Biochemist: A histidine stands out at this site, next to a proline in a loop that leads into a strand. The target is a Gammaproteobacteria protein containing a Phage-Barnase-EndoU-ColicinE5/D-RelE like nuclease 3 domain, and the binder is a 74-residue helical minibinder.

Target: MNVLLPGDVSHQVLNNKKTKNARVTNSKGTTSFGQIPKLNSQFPEAEVILKLGDPGFYDLKVKQLKGAFGLRHIWDKHRSEINAQDASDVVKFIENVIRGGAEVLIEYGKDPNKPIILESSSGMVIVELKRPQGEDPYYSIVTAYDRKSHPGTLMGTL

Starting binder: DESDFERFFRALLRELVRNGGSFEAYAAVDQALYEAFERLLRNSKSDDKATYEEYTRLRRELFRAFMREARERA

Co-folded model of the target and the binder:
Amino acid sequence: MNVLLPGDVSHQVLNNKKTKNARVTNSKGTTSFGQIPKLNSQFPEAEVILKLGDPGFYDLKVKQLKGAFGLRHIWDKHRSEINAQDASDVVKFIENVIRGGAEVLIEYGKDPNKPIILESSSGMVIVELKRPQGEDPYYSIVTAYDRKSHPGTLMGTL
Amino acid sequence: DESDFERFFRALLRELVRNGGSFEAYAAVDQALYEAFERLLRNSKSDDKATYEEYTRLRRELFRAFMREARERA
Repeated sequence: MNVLLPGDVSHQVLNNKKTKNARVTNSKGTTSFGQIPKLNSQFPEAEVILKLGDPGFYDLKVKQLKGAFGLRHIWDKHRSEINAQDASDVVKFIENVIRGGAEVLIEYGKDPNKPIILESSSGMVIVELKRPQGEDPYYSIVTAYDRKSHPGTLMGTL
Repeated sequence: DESDFERFFRALLRELVRNGGSFEAYAAVDQALYEAFERLLRNSKSDDKATYEEYTRLRRELFRAFMREARERA
């Protein structure tokens, strides 16, 4: 498994699409950004993980951004909103949102694989449950941005 | 003085308890609270931050009530 420190993620690395499944550590050099408790039978207790990710591809046929997730997506789409100058700043923003007491929200009325929302006074982090064969499940960070009004049923706290 | 919004919220809490605090009741009441909040935001010309903070406080209070009811049924 490829693991990167935030300081080793240069602007060149942010702007390419290689090794999108590599994990980027928190500021302490570990891969977990926090633990989501068991919310129900569908959402187990598991760690929150940041991947290097992909800035995505805009599909002109459906007018939607597709395939965007992780550090590269947050950098590409939200860096000015969260005042990030480099990958380390993005990591710090995520840590500040998730820092103890973040609320865990689920949006109902959509696809059961719907993202889970982590919300605090510092902002929003959106995660998606991953269940790889032969590995423990984990929550992969899809995106992060400044605090906004957001629908969702509170299911727990970190 | 108690606002119309707070009176509405208390009615939601009573509905949750009346239905035994089931998850289905909680989800329905939670959606009703969110819809009231969104209506308030659309009609407000000021201080979206304060309105959002009040919604967040009430959402948290509703969750605690749900957890209390769920514990009593276990």

Structural biologist: That is the target's H150, which faces binder helix 2, while helix 3 meets the target's acidic E103 and E119. Every structure and effect here is computed, not measured. Each variant is compared with the reference, the best design so far.

Biochemist: How does Y26H, in helix 2, change binding?

Structural biologist: It erodes predicted binding. Y26 rests against the target's T153 and hydrogen-bonds to the L154 backbone. Histidine is shorter and may fit less well, but the variant's placement is too uncertain to tell.

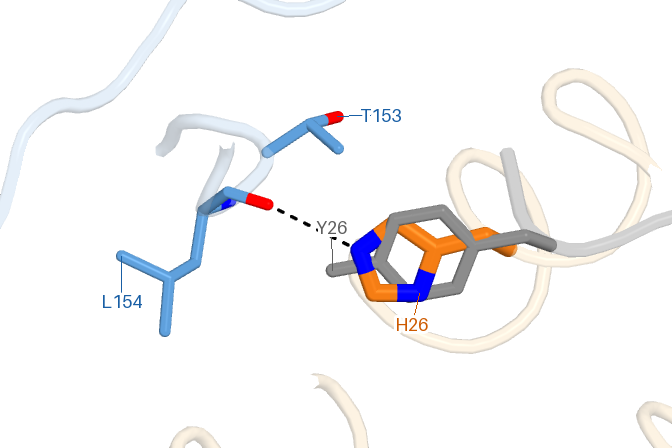
Y26H near target T153 and L154, with the old side chain gray, the new one orange and target residues blue. Dashes in these pictures mark polar contacts in a single prediction; the text counts only contacts that most of the models share.

Biochemist: Which way does binding move with Y52W and F63D, both in helix 3?

Structural biologist: Downward in the prediction, with no reliable pose. Y52 hydrogen-bonds to the target's E119 and K148 backbone, while F63 covers its L154 and M155. Losing the hydroxyl or putting charge on that greasy patch could be responsible.

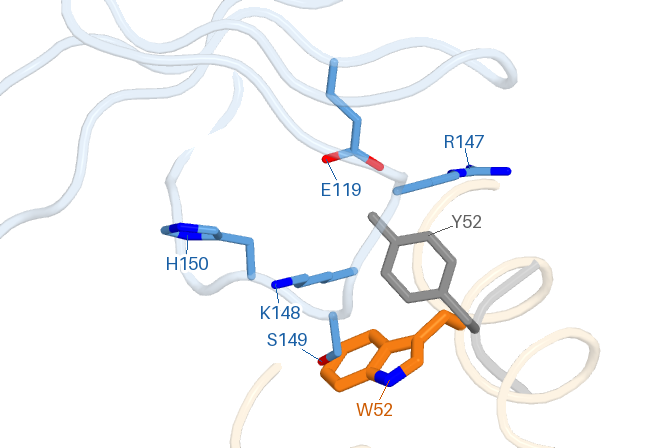
Y52W overlaid on the earlier pose, near target E119, K148 and S149.

Biochemist: Claim: F63V binds better than the reference. Agree?

Structural biologist: Disagree; it is predicted to bind worse. Its pose is unsettled, but valine is probably too short to cover the target's L154 and M155 as phenylalanine does.

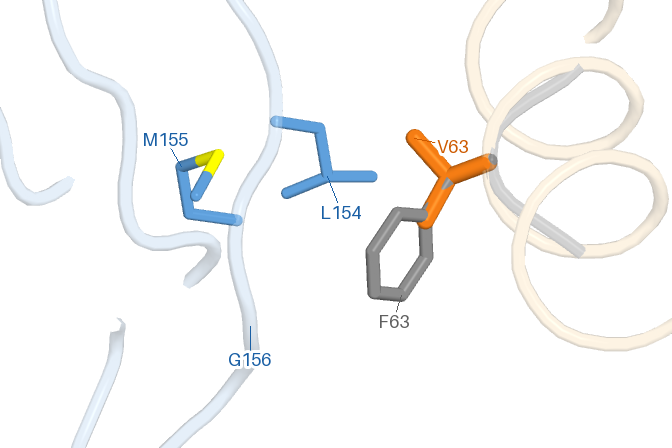
F63V overlaid on the earlier pose, near target L154 and M155.

Biochemist: Would Y34Q in helix 2 with R60E in helix 3 be better or worse?

Structural biologist: Worse, as modelled, and without a trustworthy pose. Y34 lies against the target's H150 and P151, and R60 forms a salt bridge with its E103. Either removing the ring or setting acid against acid could hurt.

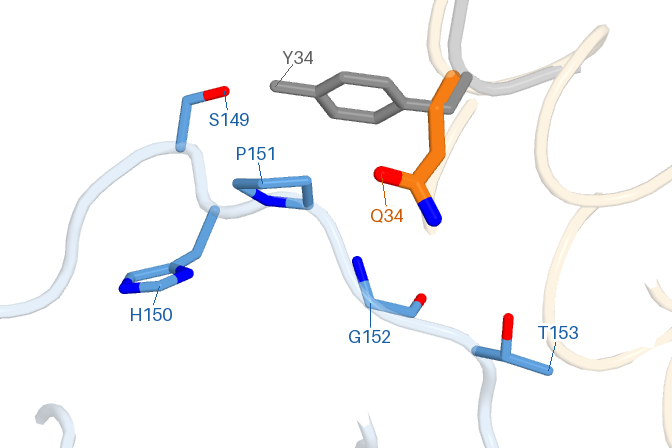
Y34Q overlaid on the earlier pose, near target H150 and P151.

Biochemist: Is Y34I with Y52V tighter or looser?

Structural biologist: Looser, by prediction, and again the placement is doubtful. Both tyrosines lie along the target's loop, and short, branched replacements may not reach it. I cannot apportion the blame.

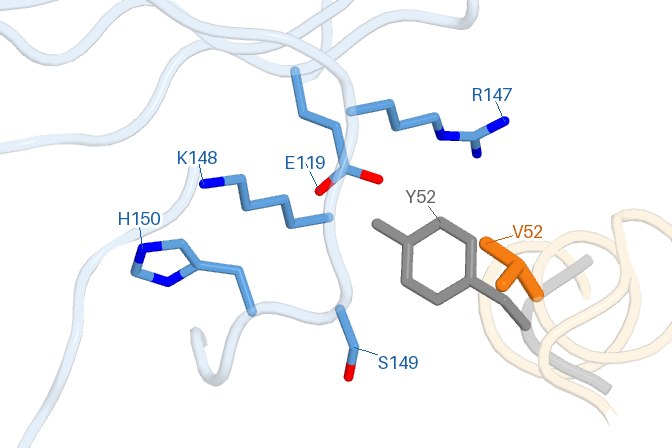
Y52V overlaid on the earlier pose, near target E119, K148 and S149.

Biochemist: What happens with E15A, in helix 1?

Structural biologist: Predicted binding stays about where it is, although the pose is uncertain. E15 has no lasting contact with the target, so there may be little to lose.

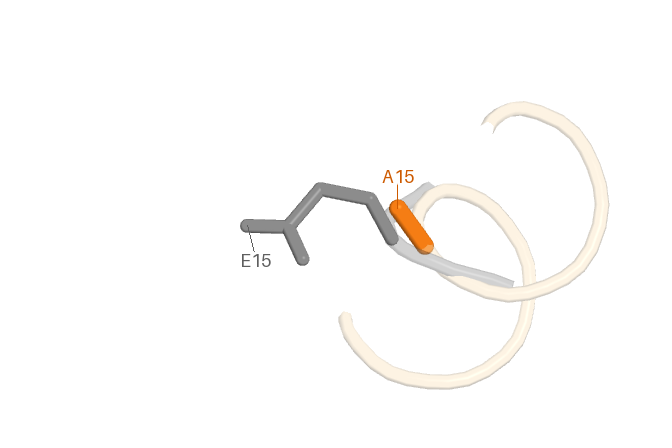
E15A, with no target residue close enough to be drawn.

Biochemist: What does T56R, in helix 3, do to binding?

Structural biologist: It boosts predicted binding. Threonine only grazes the target's E103, E119 and R147, whereas arginine forms a salt bridge with E103 and leans on S120. The binder's R60 also settles against E103, though Y52 leaves the target's R147. A long, positive side chain seems to suit this acidic patch. T56R joins the reference.

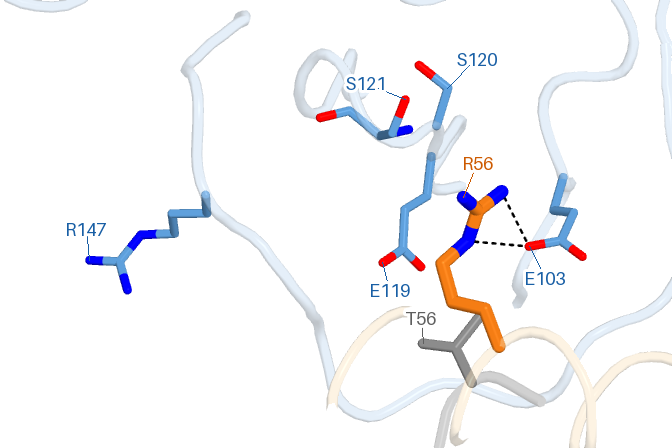
T56R among target E103, E119, S120 and R147.

Biochemist: In which direction does Y34F take binding?

Structural biologist: Predicted binding deteriorates. The ring keeps the target's H150 but loses P151. Tyrosine's hydroxyl may help seat it, although no hydrogen bond is evident there in the reference.

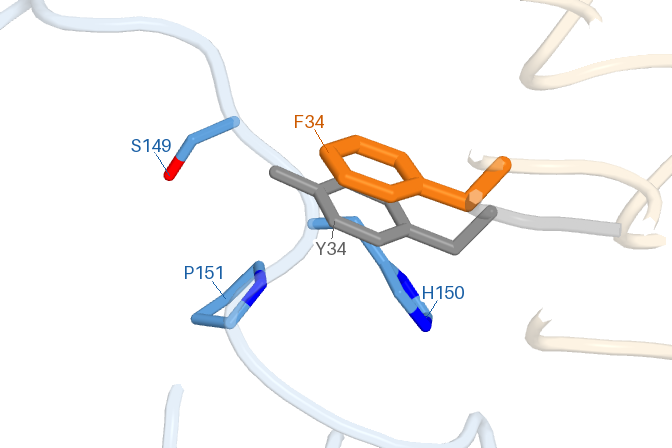
Y34F beside target S149, H150 and P151.

Biochemist: Y52F beats the reference: agree or disagree?

Structural biologist: Disagree; the prediction is weaker binding. Phenylalanine still touches the target's K148 and S149 but loses the hydrogen bonds to E119 and the K148 backbone. The binder's D30 gains a hydrogen bond to target Y108, yet R56 lets go of E103 and S120, so the cost may partly come through that neighbor.

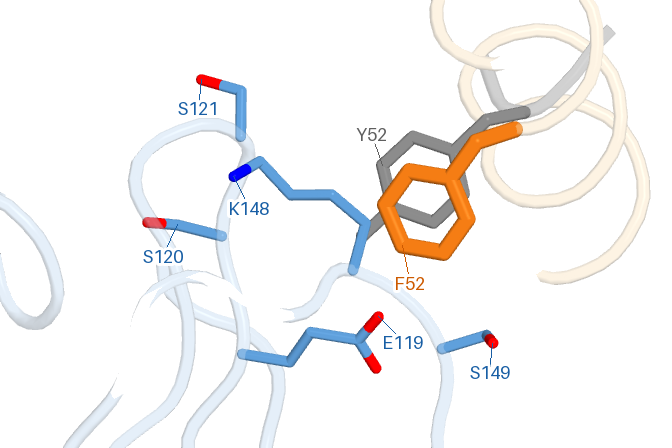
Y52F near target E119, K148 and S149.

Biochemist: Would D30S, in helix 2, make things worse or better?

Structural biologist: Better, computationally, and it is carried forward. Aspartate in the reference and serine in the variant both sit against the target's T153, so contacts don't explain the gain. Perhaps a small, neutral group is easier to bury.

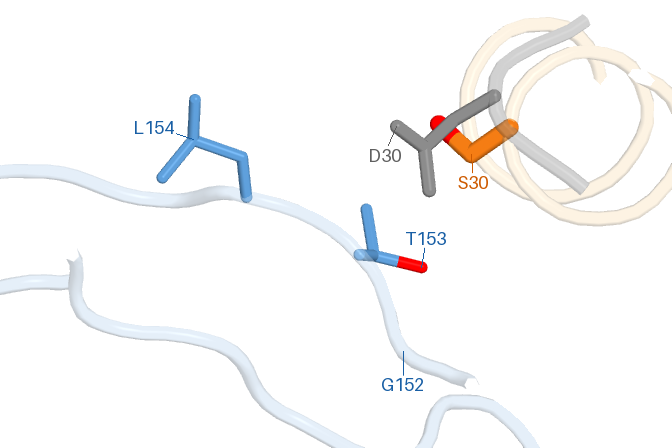
D30S beside target G152, T153 and L154.

Biochemist: Tighter or looser with K49E, in helix 3?

Structural biologist: Looser in the model. K49 has no stable partner, and glutamate gains a salt bridge with the target's K148. The binder's R56 picks up the K148 backbone, but Y52 loses its hydrogen bonds to that backbone and E119. The rearrangement may cost more than the bridge brings.

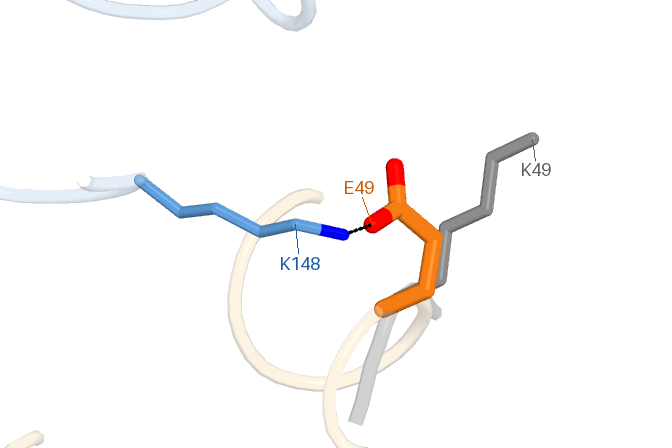
K49E near target K148.

Biochemist: Suppose Y26H and Y34F go in together. What happens?

Structural biologist: Predicted binding decreases, as with each alone. H26 keeps tyrosine's contacts, and F34 touches the target's S149, H150 and P151. Elsewhere, the binder's Y55 gains S149 while F37 loses it, and Y52 leaves E119. That suggests a subtle shift across the interface.

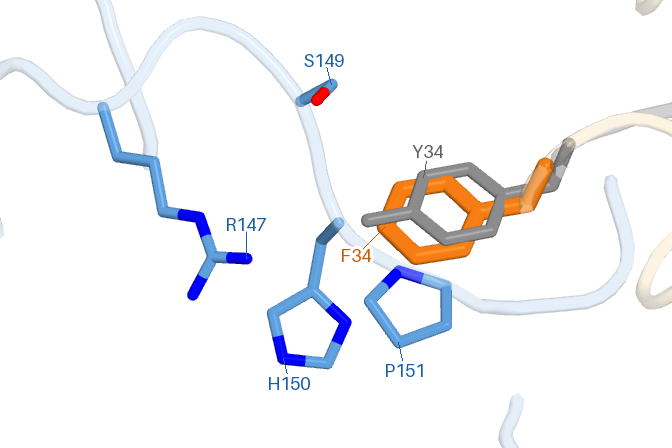
Y34F near target S149, H150 and P151.

Biochemist: How does R56E affect binding?

Structural biologist: It sharply erodes predicted binding. The salt bridge to the target's E103 disappears, and glutamate lands close to the like-charged E119. The binder's Y52 loses E119, and F37 loses S149. E56 does pair with target R147, and Y34 hydrogen-bonds to S149, but the acidic neighbors apparently dominate.

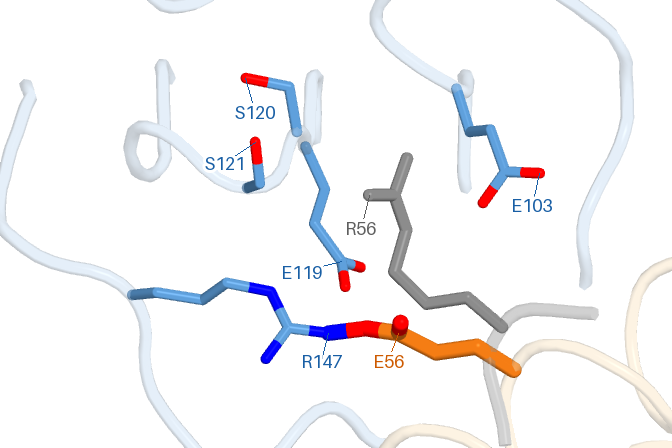
R56E among target E103, E119 and R147.

Biochemist: Any change in either direction for Y52L?

Structural biologist: Essentially none is predicted, so tyrosine stays. Leucine keeps contact with the target's K148 but gives up the hydrogen bonds, while the binder's R56 gains a salt bridge with E119. That may compensate, unlike in Y52F, where R56 loses contacts. The hydroxyl therefore looks dispensable in some settings.

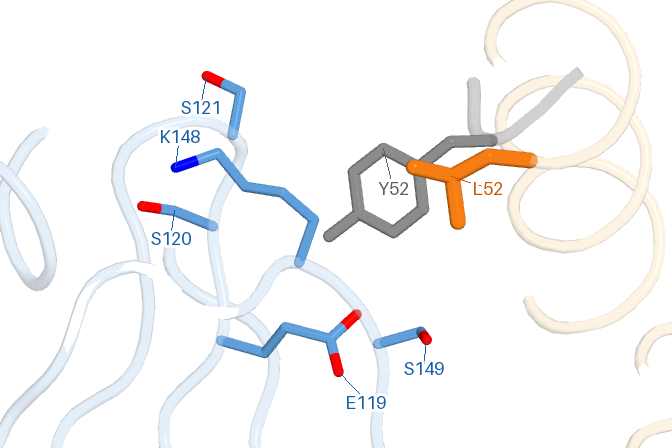
Y52L near target E119, S120 and K148.

Biochemist: Claim: A27V in helix 2 with F63W improves on the reference. Agree?

Structural biologist: Agree, it is predicted to bind better, and both mutations are kept. Valine, like alanine, meets the target's Y108. Tryptophan retains L154, M155 and G156 and extends to T157. Fuller hydrophobic coverage is a plausible reason, but neither mutation appears alone, so neither can claim the credit.

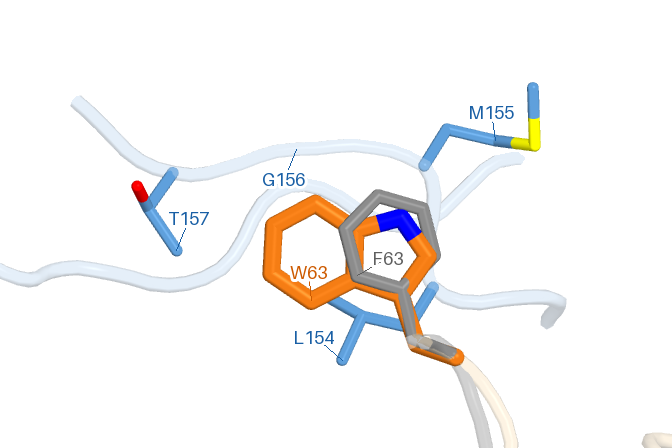
F63W along target L154, M155, G156 and T157.

Biochemist: On this reference, would K49E be better or worse?

Structural biologist: Neither, in the prediction, so lysine stays. K49 just brushes the target's K148, and glutamate again forms a salt bridge with it, now without disturbing Y52. The bridge brings no evident benefit in either background, perhaps because water competes for those charges.

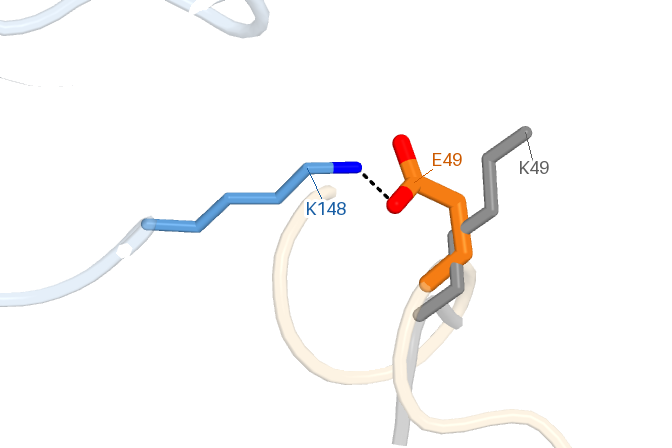
K49E beside target K148.

Biochemist: Which design is best overall?

Structural biologist: The one with A27V, D30S, T56R and F63W. It is predicted to bind far better than the start, with a confidently modelled interface.

Final binder: DESDFERFFRALLRELVRNGGSFEAYVAVSQALYEAFERLLRNSKSDDKATYEEYRRLRRELWRAFMREARERA

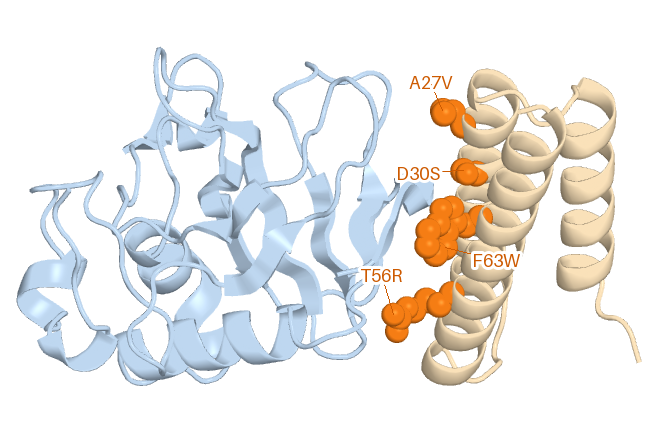
The final complex, with the target pale blue, the binder pale orange and side chains that differ from the start as orange spheres.

Biochemist: So what does this target want from a binder?

Structural biologist: The predictions favor positive charge facing its E103 and E119, supplied by the binder's R56, R59 and R60. They also favor broad hydrophobic cover: W63 over the target's L154 to T157, F23 on its Y108 and M155, and V27 on Y108. Against the target's T153, they prefer tyrosine at binder position 26 and a small, neutral serine at 30.

Along the target's loop, the favored design keeps Y34 on H150 and P151, with F37 and E38 at S149. Binder position 52 takes tyrosine, or leucine about as well with R56 present, but phenylalanine fares worse.

Above all, the predictions argue against an acid at binder position 56. They also discourage shrinking 63, histidine at 26, phenylalanine at 34, and chasing a salt bridge to the target's K148 from position 49.